Editing a minibinder against glutamate racemase

The starting design was an 81-residue helical minibinder that lay across a largely helical face of glutamate racemase.

Target sequence: MPRSRRRSTGSRTHSPSSNAANPAVSGGAGRPIGVFDSGVGGLTVLRELRRQLPNESTIYLGDEARMPYGPREPAEVVGFTREAMRWFARADCKLVVIACNTATSVALETVRDEFPVPTIGVIRPGAAAALTATARRAVGVLATVLTVRSGAYVRALRDLDPLMDVAQMACPKLVPFVEGGKADSPEALEAVREYVEPLLTEGGVVRPVVDTLLLGCTHYPLLRGAIEKVAGRDVRVVDSATTTALAVREVLASHRLTQGAGRSEHALYCTGSVERFRGVARAIFREDLSEVRETRLNA

Starting binder sequence: MTKEDKKESLEMVFGGGDLDEMLNNPEAQVNGAKVYGFVFKDLFTKEEMTDRLSELLEEFLPDKKKQKKFKKVVKETLKKL

Predicted complex (target, then binder):
């Protein structure tokens, strides 16, 4: 039938493309680490990865067009995460980090079953960080609505220590402040107070006062100053970035995928508004070290 | 991995305190093996985890009797996962 020519040219969104899915064929250790988040928050994980693994190349994808993930249904977030995994497969990534706590909570097991690339989520590393920080086994988890509903952090913490007292707080107001560039505003501090203060007091109800706050969303480290101000000096505030980066290092070493000395390359992609993403990314890194490129996640 | 990388991995698994004290404490050995296994159980086999944690240990617990005891504790702890 049609001998129509193939060739596709013209302008379009940036999309890495590769048919080489076999890690051994693509030179293995030189292939990038993919980092996935619903928005800009995953740059906090990327920053720690770059600090701990300076020789590794990275490709970051923020799904700005469809954020926030926190209020969505589980099946919808699983679908979005599959699309991201296919996108990273086309980019020939040697390892994928699902930096998004919400996506980790509902999609990690599914995408590990469906994709051969080693895939690391942030919830088990985050739970491990909280365990080492708490002195009294009293951990408060600040997270999105969907992450709280999933119970993923409660299960993770109690799997580590059955005697762990875990309180969760769904914090739906916080991500919009971060994505809107208002993390330093008085309104953001007041929202933080609304969510954090109940975890610090009994309020007439018998509950252990938490001694550790686990930042169960990649956006919340960007509010760390406000969170620490409300929590006070006697409450430890931890996130998953450092422990996640250590887990990545271990997996790379185990698979003989650690990149040696040489030039590393870093790329930032988002769906949706490049201009909005770039503005918030600049605040996180203090300088725009990478061009942000638009892409699409197609079903 | 460098020796410093291995030290960081052990410290994150066993806590940020005195690593030598924790590596010689039987309760800390069990707890550290549980944390390691918890983080990596879906990524490595139990044999791989035992080998990796033992490899991390070798440079920080040079007494071979203590290495052998630690490896046994790790193996038995991970078996229960």
């Amino acid at each position: 039938m049609p001998r129509s020519r193939r060739r596709s040219t013209g302008s379009r969104t940036h999309s890495p493309s590769s048919n080489a899915a076999n890690p051994a064929v693509s030179g293995g250790a030189g292939r990038p680490i993919g980092v996935f988040d619903s928005g800009v928050g995953g740059l906090t994980v990327l920053r720690e990865l770059r600090r701990q693994l300076p020789n590794e190349s990275t490709i970051y994808l923020g799904d700005e067009a469809r954020m926030p993930y926190g209020p969505r249904e589980p099946a919808e977030v699983v679908g979005f995460t599959r699309e991201a995994m296919r996108w990273f497969a086309r980019a020939d990534c040697k390892l994928v980090v699902i930096a998004c706590n919400t996506a980790t909570s509902v999609a990690l097991e599914t995408v590990r079953d469906e994709f051969p690339v080693p895939t690391i989520g942030v919830i088990r590393p985050g739970a491990a960080a909280a365990l080492t920080a708490t002195a009294r086994r009293a951990v408060g988890v600040l997270a999105t609505v969907l992450t709280v509903r999933s119970g993923a952090y409660v299960r993770a913490l109690r799997d580590l220590d059955p005697l762990m007292d875990v309180a969760q707080m769904a914090c739906p107001k916080l991500v919009p402040f971060v994505e809107g560039g208002k993390a330093d505003s008085p309104e953001a501090l007041e929202a933080v107070r609304e969510y954090v203060e109940p975890l610090l007091t009994e309020g007439g109800v018998v509950r252990p006062v938490v001694d550790t706050l686990l930042l169960g969303c990649t956006h919340y480290p960007l509010l760390r100053g406000a969170i620490e101000k409300v929590a006070g000096r006697d409450v430890r505030v931890v996130d998953s970035a450092t422990t996640t980066a250590l887990a990545v290092r271990e997996v790379l070493a185990s698979h003989r995928l650690t990149q040696g000395a040489g030039r590393s390359e870093h790329a930032l992609y988002c769906t949706g508004s490049v201009e909005r993403f770039r503005g918030v990314a600049r605040a996180i890194f203090r300088e725009d070290l990478s061009e942000v490129r638009e892409t699409r996640l197609n079903a | 991995m460098t020796k410093e990388d291995k030290k960081e991995s052990l410290e994150m698994v066993f806590g940020g305190g005195d690593l030598d004290e924790m590596l010689n404490n039987p309760e800390a050995q069990v707890n550290g093996a549980k944390v390691y296994g918890f983080v990596f159980k879906d990524l490595f086999t139990k044999e791989e985890m035992t080998d990796r944690l033992s490899e991390l240990l070798e440079e920080f617990l040079p007494d071979k009797k203590k290495q052998k005891k630690f490896k046994k504790v790790v193996k038995e702890t991970l078996k229960k996962l």

Binder helix 1 presented D5 and E8 to target R249, while helix 3 set F38 against target R124, A127, A156, D159 and L160, and F40 against target A247, E250 and V251. The following loop reached target R112, R124 and S254, and R52 on binder helix 4 paired with target E250. All structures and outcomes here were computed, and no binding was measured. Each step edited the incumbent, meaning the best design so far.

Step 1. The model output for G37A/V39M/E48Q was improved binding, and this became the incumbent. On helix 3, V39 had only grazed the target, whereas the longer methionine rested against target R124 and P125. Positions 37 and 48 made no lasting contact, so M39 seemed the likeliest contributor, though it was never tested alone.

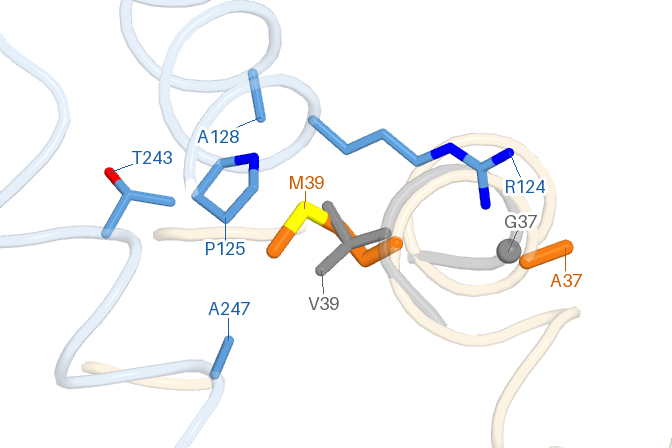
V39M and G37A near target R124 and P125, with old side chains gray, new ones orange and target residues blue. In every panel, a dashed line is a polar contact in that particular model; the discussion ignores those that don't recur across predictions.

Step 2. Incorporating E8V/F38N/F40N was predicted to reduce affinity sharply, and the incumbent stayed. The variant could not be placed reliably on the target. Trading both helix 3 rings for small polar amides while removing the acid paired with target R249 probably left too little to anchor it.

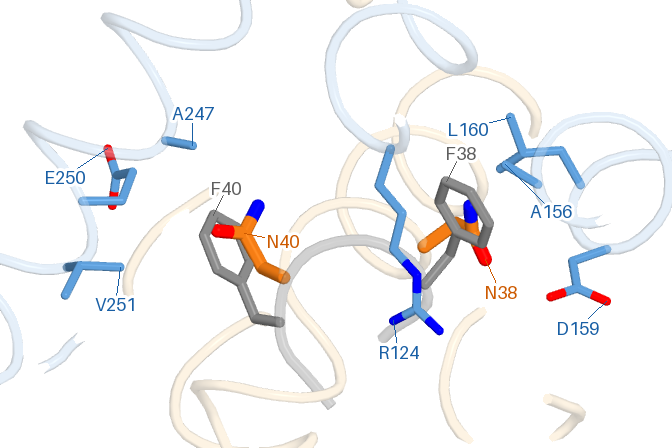
F38N and F40N with target R124, L160, A247 and V251.

Step 3. The S9I/F40Y/L43E variant was a weaker predicted binder than the incumbent and was dropped. Isoleucine could not keep the hydrogen bond from S9 to target E250. Y40 retained the phenylalanine's neighbours, and E43 formed a salt bridge with target R112. That new pair apparently did not offset the lost bond or the added polarity near target V251.

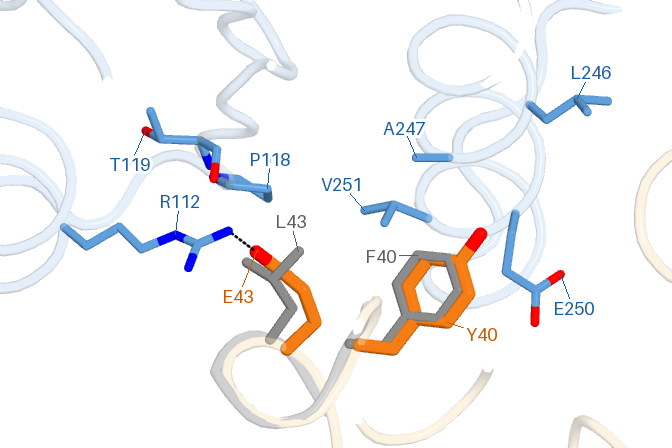
F40Y and L43E with target R112, A247, E250 and V251.

Step 4. For V35R/F40V/D42P, the model returned impaired binding, leaving the incumbent in place. R35 reached target L131, but the small V40 lost target A247 and V251, and proline removed the salt bridges from D42 to target R112 and R124. Binder D5 also switched from target R249 to target R51, suggesting that helix 1 had shifted.

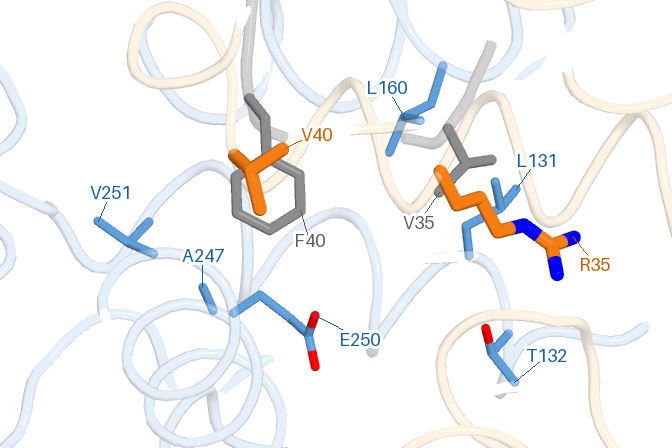
V35R and F40V with target L131, L160, A247 and E250.

Step 5. Introducing E8L/S9I/Y36F lowered predicted affinity greatly, and the edits were discarded. The salt bridge from E8 to target R249 disappeared, as did the hydrogen bonds from S9 and Y36 to target E250. The replacements leaned on target L246 and E250, but nonpolar contact seemed a poor substitute for that whole polar network.

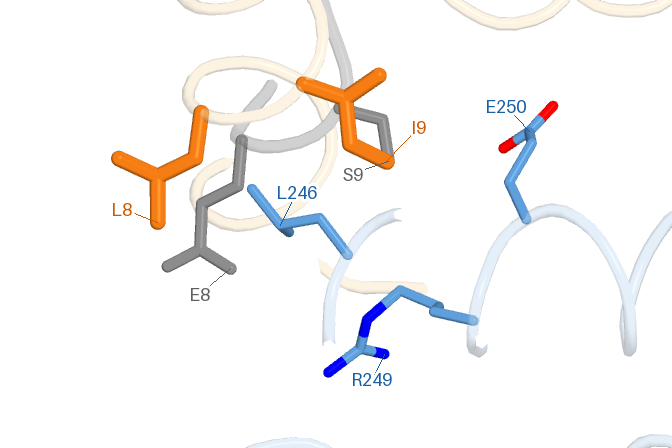
S9I and E8L with target L246, R249 and E250.

Step 6. The F44L variant was modelled as a stronger binder and became the incumbent. In the loop after helix 3, F44 had touched target V251, S254 and H255, while leucine kept S254. Its neighbour L43 gained target I120 and V251, and D42 settled against target R112. The smaller side chain probably let the loop seat more closely.

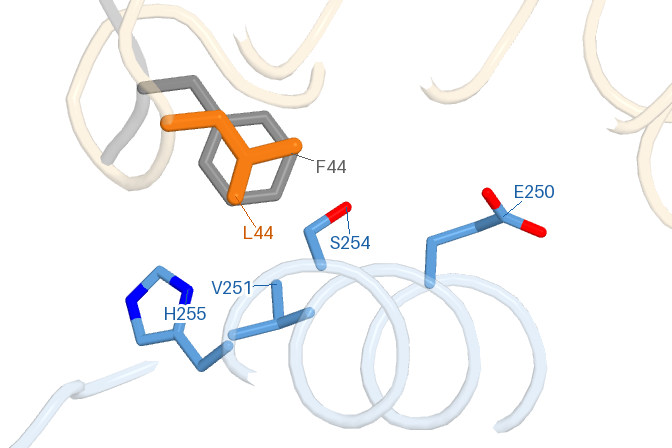
F44L with target V251, S254 and H255.

Step 7. The computed result for D5A/R52K/L56V was severely impaired binding, so the incumbent held. On helix 4, K52 preserved the salt bridge to target E250, and V56 gave up only a marginal contact. A5, however, lost every interaction with target R249, and binder S9 lost its bond to target E250. A loosened helix 1 was the most plausible cause.

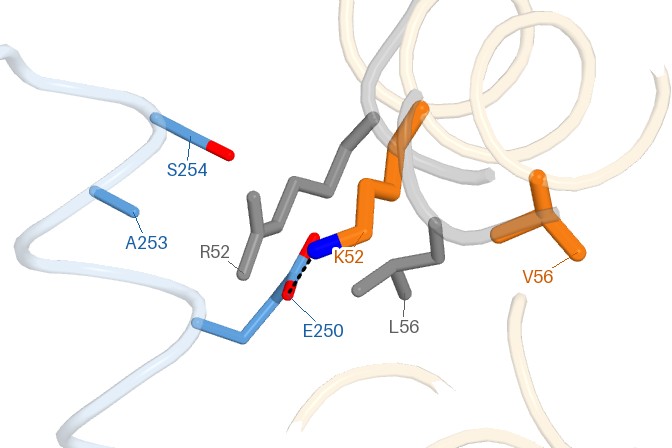
R52K and L56V with target E250, A253 and S254.

Step 8. Incorporating F38E/D42Y/Q48N was predicted to cut affinity steeply, and none of it was kept. E38 paired with target R124, but lost target A127 and A156 and brought its charge close to the acidic D159. Y42 forfeited the salt bridges to target R112 and R124, while N48 shed only glancing contacts. Lost aromatic packing and poorer charge matching may both have mattered.

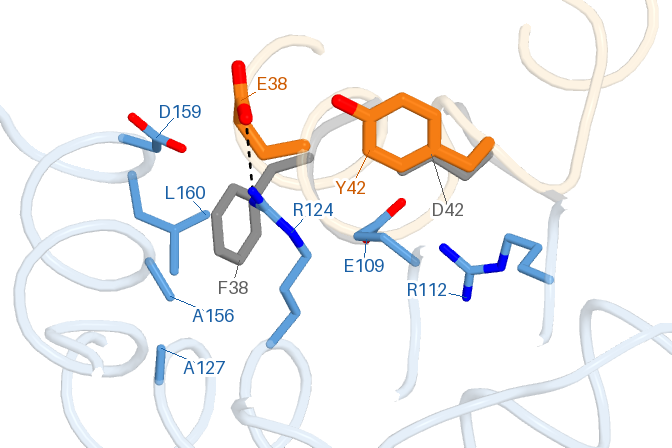
F38E and D42Y with target R112, R124, A156 and D159.

Step 9. The F40I variant was a weaker binder in the prediction and was set aside. Isoleucine kept target A247 but no longer reached E250 or V251. Helix 1 contacts changed too, with E8 leaving target R249 for target R51 and S9 losing its hydrogen bond. This single edit suggested that the ring both covered its patch and helped position the binder.

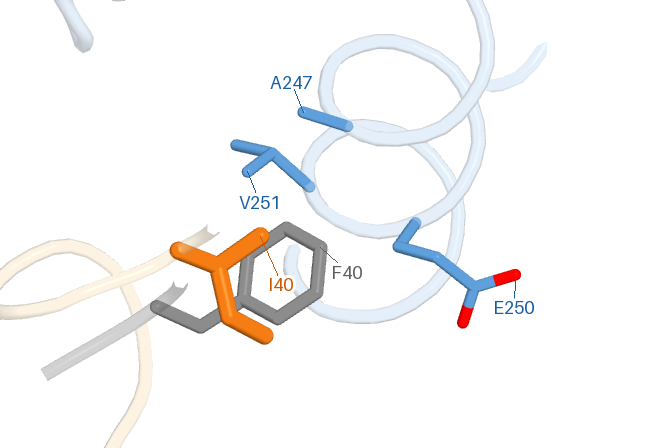
F40I with target A247, E250 and V251.

Step 10. The model output for E58K was essentially unaltered binding, and the incumbent kept its glutamate. Neither side chain at this helix 4 position engaged the target steadily, which probably explained why reversing the charge mattered so little.

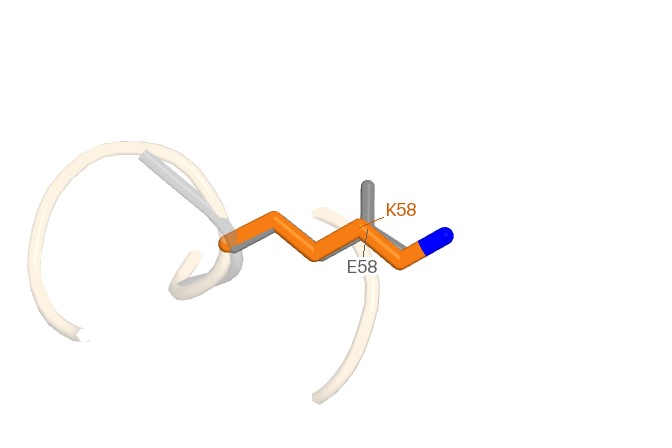
E58K, with no target residue near enough to be drawn.

Step 11. Introducing D5E/Y36F/L57I raised predicted affinity, giving a new incumbent. E5 kept the backbone hydrogen bond and packing with target R249 but not the salt bridge, F36 gave up the hydrogen bond to target E250, and I57 stayed off the interface. Binder S9 and L56 now rested against E250, while R52 kept only its salt bridge there. These mixed changes did not clearly explain the gain.

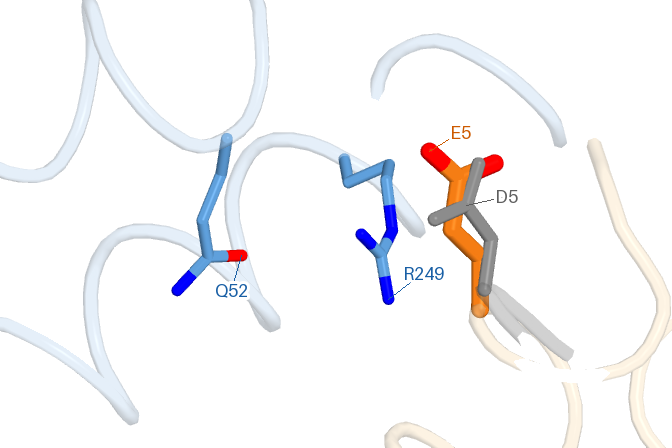
D5E with target Q52 and R249.

Step 12. The L43F/L44K/L56F variant was computed to bind more weakly than the incumbent and was rejected. F43 lost target P118 and I120 and the backbone hydrogen bond to H255, perhaps because the ring fitted the site poorly. K44 gained polar bonds to target E250 and S254, but F56 only brushed E250, and binder S9 lost its hold there.

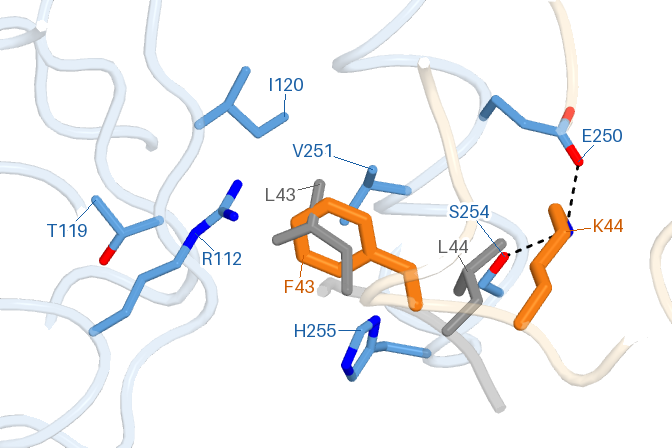
L43F and L44K with target R112, I120, E250 and S254.

Step 13. For E8W/K41Y/R52P, the model gave greatly impaired binding, and the incumbent remained. No dependable bound arrangement emerged. The edits took K41's positive charge away from target R124, but also removed the salt-bridge partners of target R249 and E250, and proline may have disrupted helix 4.

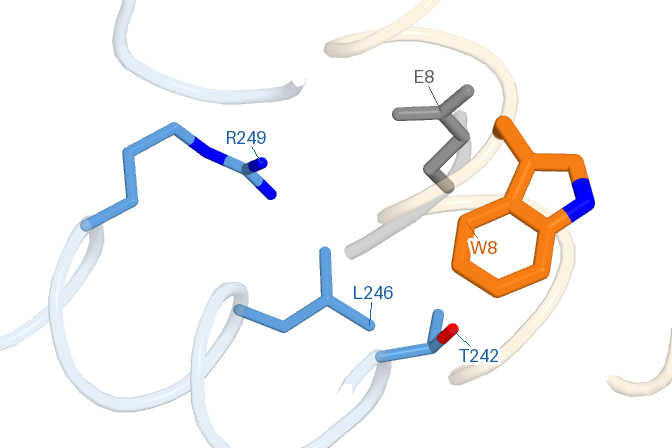
E8W with target T242, L246 and R249.

Step 14. Incorporating F40I/L43V/L56A caused a large fall in predicted affinity, and the incumbent stood. Each side chain shrank: I40 and A56 lost target E250, and V43 lost target R112, I120 and H255. Binder E5 and E8 also released target R249, echoing the disturbance of helix 1 seen with F40I alone.

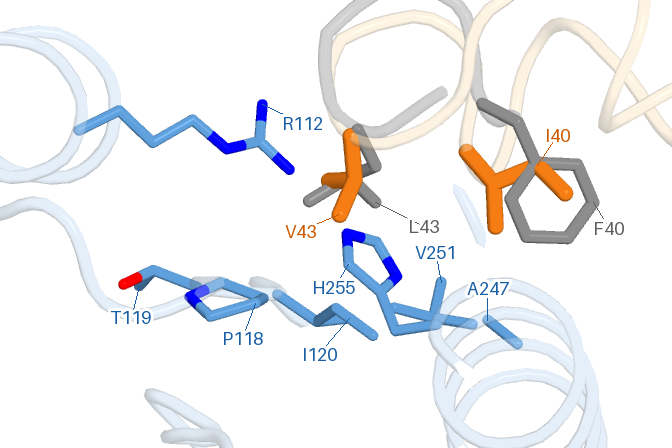
L43V and F40I with target P118, I120, A247 and V251.

The best design came from step 11 and carried D5E/Y36F/G37A/V39M/F44L/E48Q/L57I. Its predicted binding was far better than that of the start.

Final binder sequence: MTKEEKKESLEMVFGGGDLDEMLNNPEAQVNGAKVFAFMFKDLLTKEQMTDRLSELIEEFLPDKKKQKKFKKVVKETLKKL

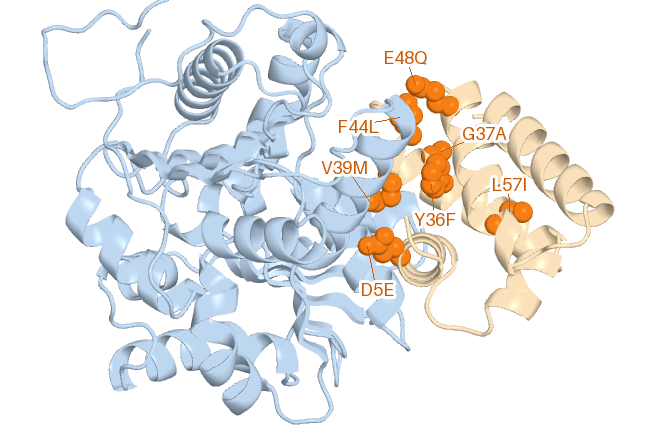
The final complex, with the target pale blue, the binder pale orange and side chains that differ from the start as orange spheres.

The predictions favored a nonpolar centre built on binder F38 and F40, with M39 against target R124 and P125, and leucines at 43 and 44 seating the loop near target I120, V251 and S254. Single edits supported phenylalanine over isoleucine at 40 and leucine over phenylalanine at 44; the other interface preferences were inferred from combined edits.

Around that centre, they favored polar partners for the target's charges: acids at binder positions 5 and 8 for target R249, S9 and a basic residue at 52 for target E250, and D42 for target R112. The hydroxyl at binder position 36 was dispensable in the final combination. They disfavored designs that shrank or added polarity to the two central rings, replaced L43, or exchanged the polar contacts of helix 1 for hydrophobic ones.